# Editing a nanobody against a bacterial LAGLIDADG homing endonuclease domain

The binder covers two helical stretches of its target, a bacterial LAGLIDADG homing endonuclease domain-containing protein, along with the loops beside them. Alanine, leucine and valine side chains form a nonpolar patch there, bordered by charged and polar residues. All structures and effects described here are computed, and none has been confirmed by experiment.

Target sequence: MAIIRNAETIEAAKTLLRSYYERNGCIRFRQDQPEKGRLGGVELRFIVGNMNERREVSNALKVLSIPHGRVYRKQPTRRQWVVPLYTRVNIVRLLQLVQPENHENLLQRIQEIIKRKSKSESKLLDQN

Starting nanobody: QVQLVESGGGSVQAGGSLRLSCAASGRTSSIDWVAWFRQAPGKERENVAVIWWTSGNAYYAESVKGRFTISRDNAKNTVYLQMNSLKPEDTAVYYCAAIEIDDDDGTTAPVKIYWGQGTQVTVSS

Co-folded model of the target and the binder:
Amino acid sequence: MAIIRNAETIEAAKTLLRSYYERNGCIRFRQDQPEKGRLGGVELRFIVGNMNERREVSNALKVLSIPHGRVYRKQPTRRQWVVPLYTRVNIVRLLQLVQPENHENLLQRIQEIIKRKSKSESKLLDQN
Amino acid sequence: QVQLVESGGGSVQAGGSLRLSCAASGRTSSIDWVAWFRQAPGKERENVAVIWWTSGNAYYAESVKGRFTISRDNAKNTVYLQMNSLKPEDTAVYYCAAIEIDDDDGTTAPVKIYWGQGTQVTVSS
């Protein structure tokens, strides 16, 4: 009988993703664009070079129940693709579960973004 | 549908080496990952290394990186764990596991895990 999810398979997925992130992962923090009414955002990227690597990363994320965005080509002149995480909730989950080096600093920076957006939403709710 | 047989455990002095084997049989075409776990007395089972079955790409826990190597022999359907520079804290029962992930288009995937019986590794100081 299949075991849908257990501690051992979750631990193996964390090992894979931590090792992969340390080699080929990064986080981009976008600058605020106040002229467009946009606060800065965040994207976590896994850089992959072939379909096996794409499946490995995507598969491990699925074991952790972390969805990823659509895979896209990094640059037209390179055989590199990105498996992205776009939502702050999923990036926080990944960082908390996988704990790459410097994850505490990264989490703090993302928390500040969440706070700024939450204040904007609170203002809207207070009008009701 | 997958049977795993570990071998290669034993006793060794600190600084020594051992090679563990995990021979897979049955429906091996459905395996996605093979992983080695270990469990010392009174401790939780921990993942040591993971190998992707088809590509051979390998991943390691920080505690063993640089000392242990996981590899696959495609012709023998066997996964190895080469353990070098062994320390007393590596003493544990080592288990191999084959992991099959049902990737049916979702954000979550059911998994099947098949365990070997385990092999004892004892490292004396």
């Amino acid at each position: 009988m299949a075991i849908i999810r257990n501690a051992e398979t979750i631990e193996a997925a964390k090992t894979l993703l931590r090792s992969y992130y340390e080699r080929n992962g990064c986080i981009r923090f976008r600058q605020d664009q106040p002229e467009k009414g946009r606060l800065g955002g965040v994207e976590l990227r896994f850089i992959v070079g072939n379909m096996n690597e794409r499946r490995e990363v995507s598969n491990a994320l699925k074991v952790l129940s972390i969805p990823h965005g659509r895979v896209y080509r990094k640059q037209p002149t390179r055989r590199q693709w990105v498996v992205p995480l776009y939502t702050r909730v999923n990036i926080v989950r990944l960082l908390q579960l996988v704990q790459p080096e410097n994850h505490e600093n990264l989490l703090q920076r993302i928390q500040e973004i969440i706070k700024r957006k939450s204040k904007s939403e609170s203002k809207l709710l207070d009008q009701n | 549908q997958v049977q795993l047989v570990e071998s290669g455990g034993g006793s060794v002095q600190a600084g020594g080496s051992l090679r563990l084997s995990c021979a897979a049989s049955g429906r091996t075409s459905s395996i996605d990952w093979v992983a080695w776990f270990r469990q010392a007395p009174g401790k939780e089972r921990e993942n040591v290394a993971v190998i992707w079955w088809t590509s051979g790409n390998a991943y390691y826990a920080e505690s063993v990186k640089g000392r242990f190597t996981i590899s696959r022999d495609n012709a023998k359907n066997t996964v190895y764990l080469q353990m070098n520079s062994l320390k007393p804290e590596d003493t544990a029962v080592y288990y191999c596991a084959a992991i099959e992930i049902d990737d049916d288009d979702g954000t979550t995937a059911p998994v099947k895990i098949y365990w070997g019986q385990g092999t004892q590794v004892t490292v004396s100081s």

Residues are numbered sequentially along each chain, without an antibody numbering scheme. Every variant is built from and compared with the current lead, which at first is the starting nanobody.

## I113D

Predicted affinity falls sharply with I113D. The binder's Ile113, in CDR3, only brushes the target's Ile3, Asn6, Glu8 and Thr9, yet with aspartate there the complex cannot be modelled reliably. One plausible reason is that the new negative charge would sit unfavorably close to Glu8.

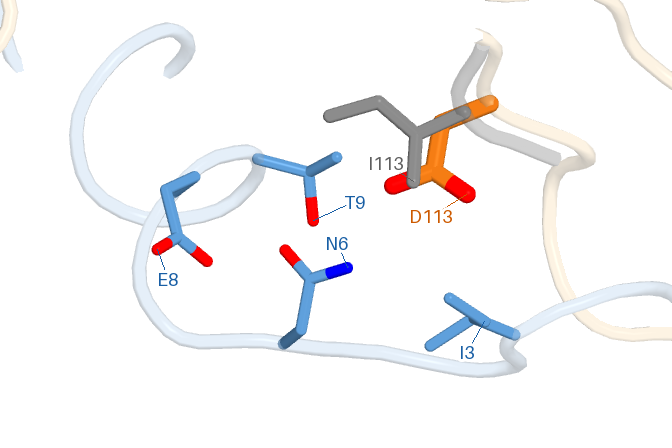
I113D laid onto the earlier pose near target Ile3, Asn6, Glu8 and Thr9, with the old side chain gray, the new one orange and target residues blue. Throughout, dashed lines are the polar contacts of just the one model drawn; the text follows the consensus of the predictions, so the two can differ.

## A58E and D103E

The variant combining A58E and D103E is predicted to bind far worse. In the current lead, Ala58 of CDR2 grazes the target's Arg23, while Asp103 of CDR3 lies against the target's Lys62 and forms a salt bridge with it. Glutamate looks compatible with both positive partners, but no trustworthy binding geometry emerges, and neither edit can be singled out.

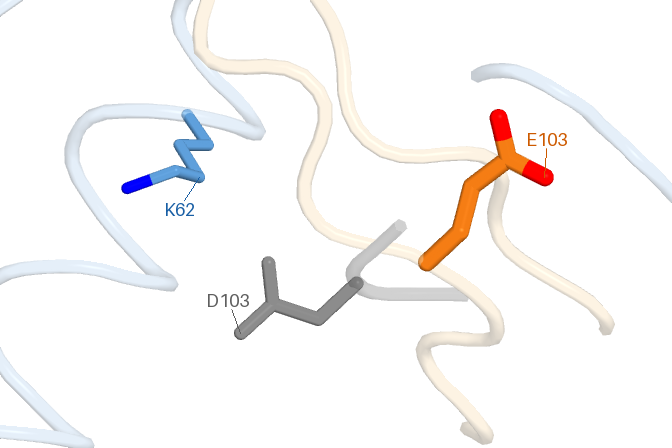
D103E beside target Lys62.

## D103R and I113S

Together, D103R and I113S leave predicted affinity about the same. The binder's Arg103 gives up the salt bridge to the target's Lys62 and finds no stable partner, while Ser113 makes light contact with the target's Ala2, Ile3 and Ile4. The bridge therefore seems dispensable, although one edit could be compensating for the other. Neither is kept.

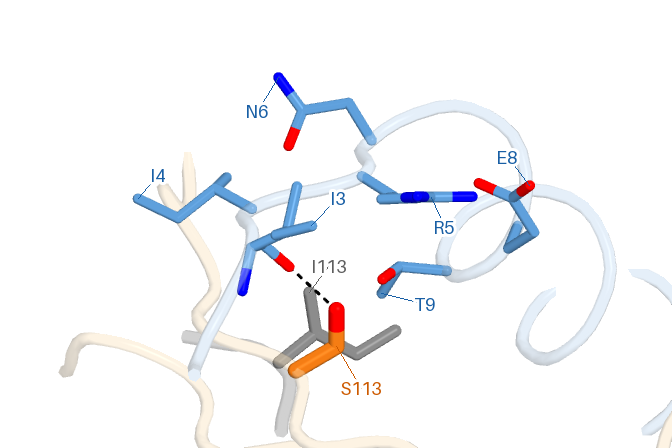
I113S with target Ile3, Ile4, Arg5, Asn6, Glu8 and Thr9.

## V50W

V50W is predicted to impair binding severely. Val50 in CDR2 fits against the target's Ala12 and Thr15, and the tryptophan variant has no dependable placement on the target. A snug site against a helix probably has too little room for an indole ring, however well its nonpolar character suits the surface.

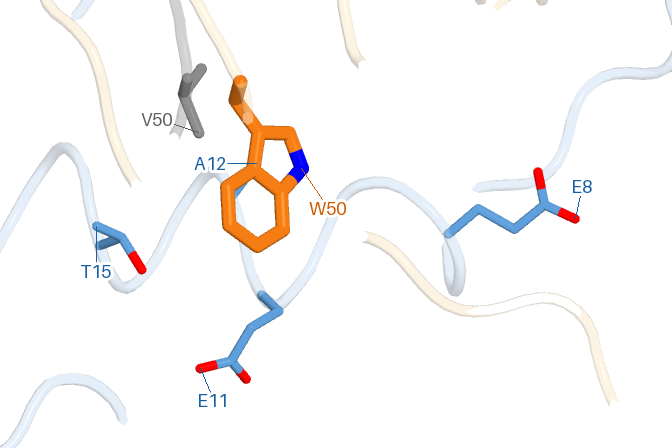
V50W among target Glu8, Glu11, Ala12 and Thr15.

## W52K

With W52K, predicted affinity drops steeply. Trp52 in CDR2 rests against the target's Arg55, Glu56 and Asn59, whereas the lysine variant yields only an uncertain complex. Lysine could in principle pair with Glu56, but repulsion from Arg55, or the cost of partly burying a charge, may outweigh that attraction.

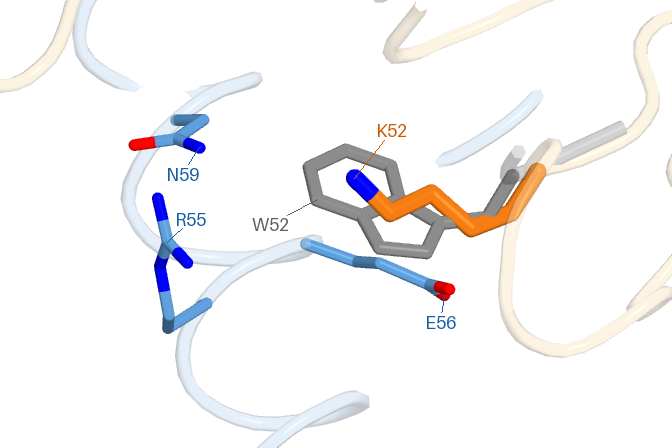
W52K next to target Arg55, Glu56 and Asn59.

## D32V and K112R

Pairing D32V with K112R gives a variant predicted to bind much worse. Both positions are peripheral: Asp32 in CDR1 just reaches the target's Asn59, and Lys112 in CDR3 just reaches its Ile3. Such faint contacts do not explain why the variant cannot be docked with any certainty, or which edit is responsible.

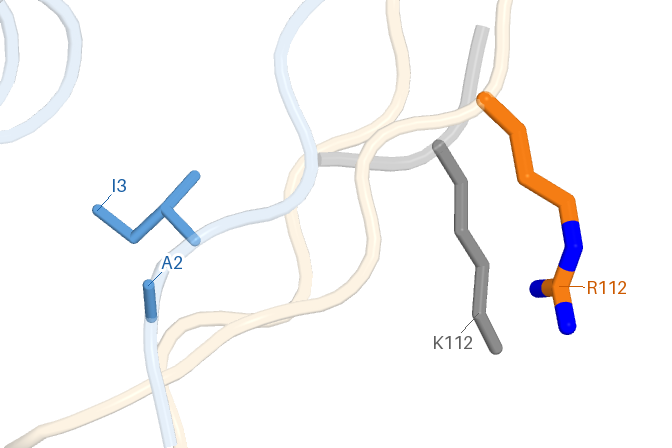
K112R near target Ala2 and Ile3.

## T107P

T107P is predicted to improve binding, and this variant becomes the current lead. Thr107 in CDR3 leans on the target's Pro67, while the new proline only skims the target's Lys62 and Ser65, so added contact does not account for the gain. Proline restricts backbone motion and may help hold the loop in a shape that suits this edge of the site.

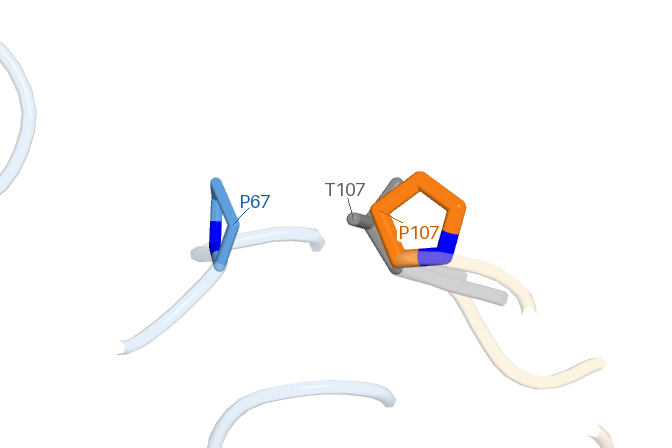
T107P beside target Pro67.

## W52Y

Predicted affinity is essentially unchanged by W52Y, which is not carried forward. Tyrosine keeps the contact with the target's Glu56 but gives up those tryptophan makes with Arg55 and Asn59. Elsewhere, the binder's Ile101 loses its contact with Asn59, and the target's Glu22 gains a salt bridge to the binder's Lys65 while coming close to the binder's like-charged Glu62. The full reach of tryptophan appears unnecessary, though these other shifts complicate the comparison.

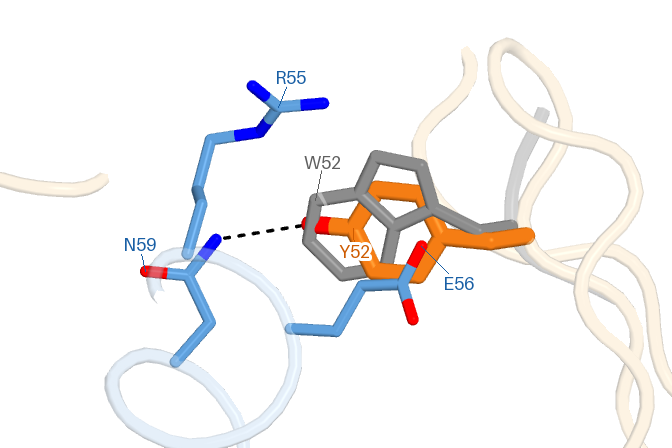
W52Y with target Arg55, Glu56 and Asn59.

## Y59D and D103E

A large fall in predicted affinity follows Y59D with D103E. The binder's Tyr59, in CDR2, lies across the target's Leu16, Ser19 and Tyr20 and hydrogen-bonds to Glu56. Asp103 touches the target's Asn59 and pairs with its Lys62. The variant has no reliable bound structure. Exchanging a ring for a negative charge near Glu56 could well be costly, but D103E may also contribute.

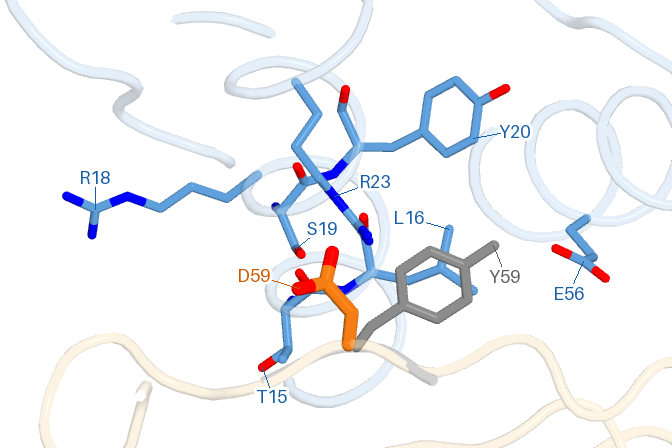
Y59D laid onto the earlier pose, with target Thr15, Leu16, Arg18, Ser19, Tyr20, Arg23 and Glu56.

## I101H

The I101H variant is predicted to bind far worse. Ile101 in CDR3 sits against the target's Asn59 and Val63, and with histidine the position of the binder becomes doubtful. A flat, polar imidazole is probably a poor substitute for a branched hydrocarbon next to Val63.

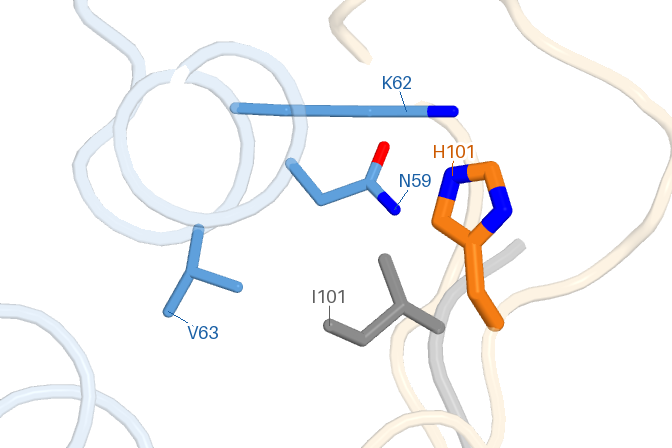
I101H near target Asn59, Lys62 and Val63.

## A109S

Predicted affinity falls with A109S, and the current lead stands. Ala109 in CDR3 makes nonpolar contact with the target's Lys62. Serine instead hydrogen-bonds to Lys62 and adds a backbone hydrogen bond with the target's Arg5, while the binder's framework Arg45 loses its salt bridge to the target's Glu8. New hydrogen bonds must repay the loss of bonds to water, and here they may not offset the contacts surrendered.

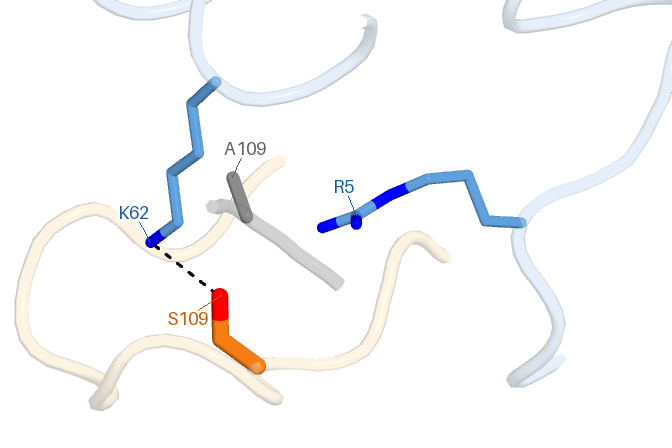
A109S with target Arg5 and Lys62, the old binder laid onto the new pose.

## N57R

N57R is predicted to impair binding greatly. Asn57 in CDR2 nestles against the target's Glu56 and hydrogen-bonds to it. Arginine might seem an ideal partner for glutamate, yet no convincing complex results. Its long side chain may not fit where asparagine does, and the target's nearby Arg23 could repel it.

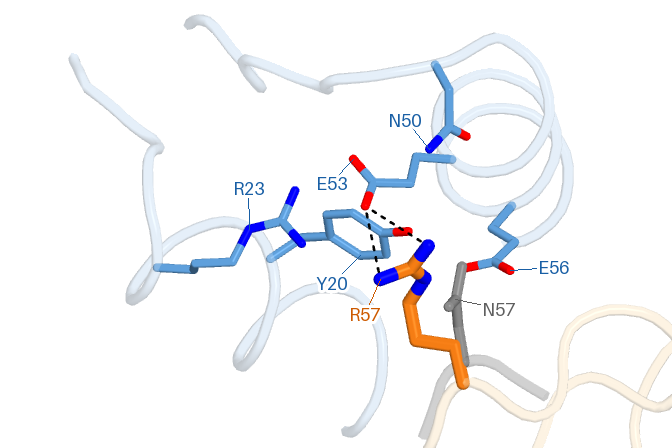
N57R among target Tyr20, Arg23, Asn50, Glu53 and Glu56.

## D104S and I113N

With D104S and I113N, both in CDR3, the binder is predicted to bind much worse. Asp104 makes a backbone hydrogen bond with the target's Lys62, whereas Ser104 holds no lasting contact. Asn113 replaces the light touches of isoleucine with hydrogen bonds to the target's Asn6 and Thr9, and the binder's Asp32 gains a salt bridge to the target's Arg55. Losing the link to Lys62 may matter more than these gains, but the edits cannot be separated.

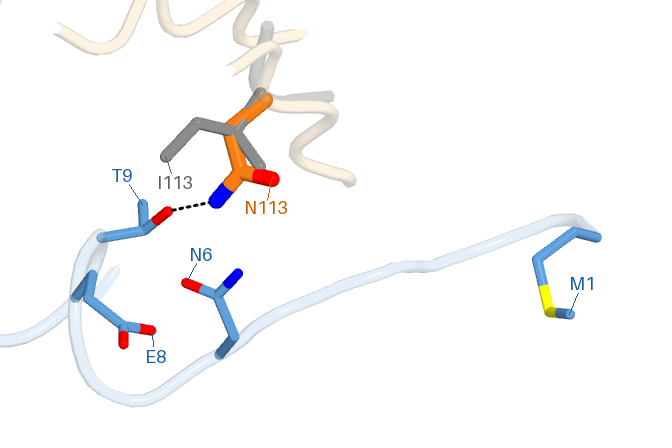
I113N with target Met1, Asn6, Glu8 and Thr9.

## D104G and K112R

Predicted affinity rises when D104G and K112R are combined, and both join T107P in the current lead. The binder's Gly104 preserves the backbone hydrogen bond with the target's Lys62, and Arg112 brushes the target's Met1 much as lysine does, so the contacts offer no explanation. Glycine may permit a backbone turn that is harder for aspartate or serine, but neither edit is tested alone. K112R also occurs in the unfavorable pair with D32V, so it evidently does not always impair predicted binding.

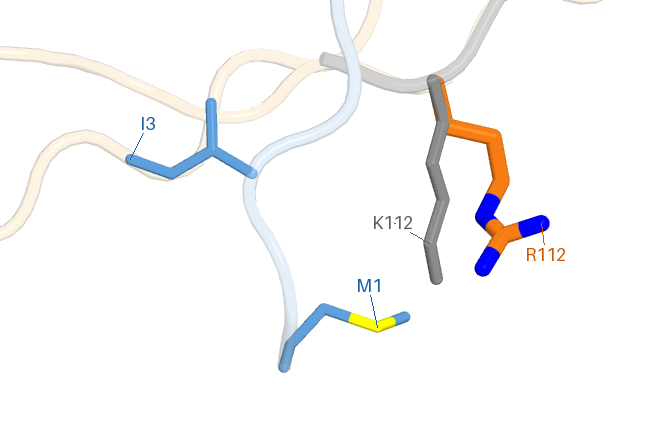
K112R near target Met1 and Ile3.

## Y59Q

Y59Q sends predicted affinity far down. In the current lead, the binder's Tyr59 spans the target's Thr15, Leu16, Ser19, Tyr20 and Arg23 and hydrogen-bonds to Glu56. With glutamine, the complex cannot be placed with confidence. This isolated, uncharged edit suggests that hydrogen-bonding ability alone cannot replace the broad ring, a reading that also fits the Y59D variant.

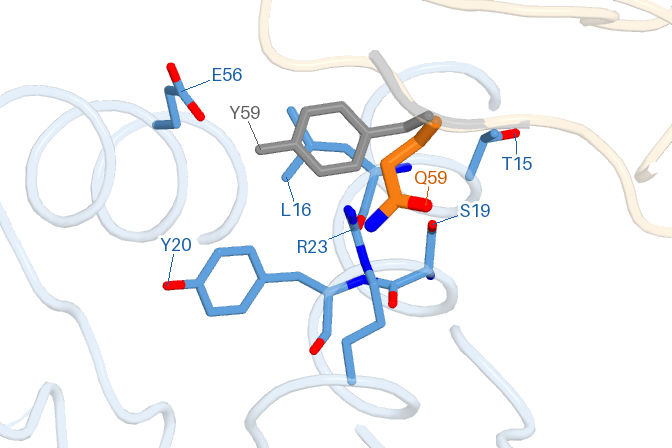
Y59Q laid onto the earlier pose, with target Thr15, Leu16, Ser19, Tyr20, Arg23 and Glu56.

## W52T

The W52T variant is predicted to bind better and becomes the current lead. Threonine gives up the contacts of the binder's Trp52 with the target's Arg55 and Asn59, but stays against Glu56 and adds a hydrogen bond to it. Considered alongside tyrosine and lysine, this suggests that the position accepts neutral side chains of varied size and benefits from a short, well-placed hydroxyl.

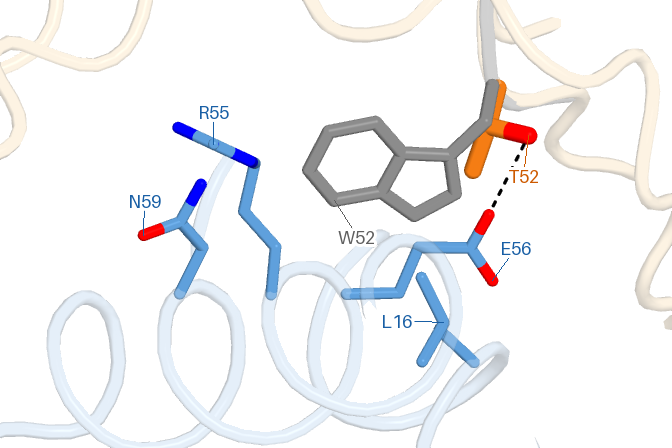
W52T with target Leu16, Arg55, Glu56 and Asn59.

## The final design

The best design carries W52T, D104G, T107P and K112R. It is predicted to bind far better than the starting nanobody, and its interface is modelled with confidence.

Final sequence: QVQLVESGGGSVQAGGSLRLSCAASGRTSSIDWVAWFRQAPGKERENVAVITWTSGNAYYAESVKGRFTISRDNAKNTVYLQMNSLKPEDTAVYYCAAIEIDDGDGPTAPVRIYWGQGTQVTVSS

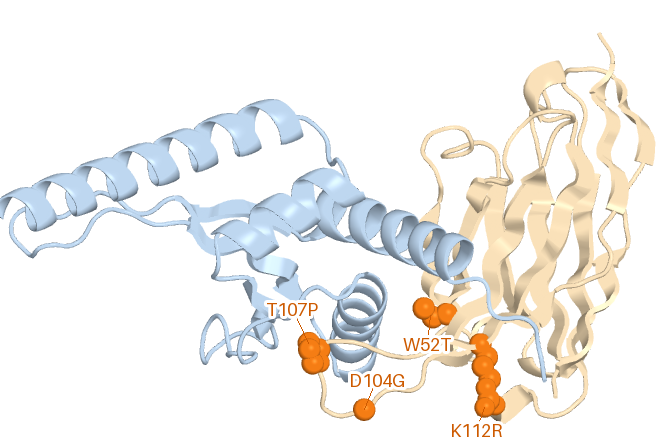
The whole final complex, with the target pale blue, the binder pale orange and side chains that differ from the start as orange spheres.

## What this target wants from a binder

The predictions favor close-fitting nonpolar side chains over the helices: a compact Val50 against the target's Ala12 and Thr15, Ile101 against its Val63, and the Tyr59 ring across its Leu16, Ser19 and Tyr20. The binder's Trp33 covers the target's Ala12, Ala13, Leu16 and Ala60, with binder Phe37 and Trp115 at target Glu8 and binder Ile99 and Val111 at target Thr9. These supporting positions are never edited, so their preferences remain untested.

Around the target's Glu56, the predictions favor neutral hydrogen-bond donors, supplied by the binder's Thr52, Ser55, Asn57 and Tyr59. Near the target's Lys62 and Pro67, they favor a CDR3 with Pro107 and Ala109, plus Gly104, whose benefit is seen only together with Arg112. The binder's Asp103 forms salt bridges with the target's Arg55 and Lys62 in the final model, but may not be essential.

The predictions argue against great bulk at binder position 50, long positive side chains at 52 or 57, histidine at 101, serine at 109, aspartate at 113 and loss of the ring at 59. On this surface, an extra hydrogen bond or an opposite charge appears useful only when the side chain also fits.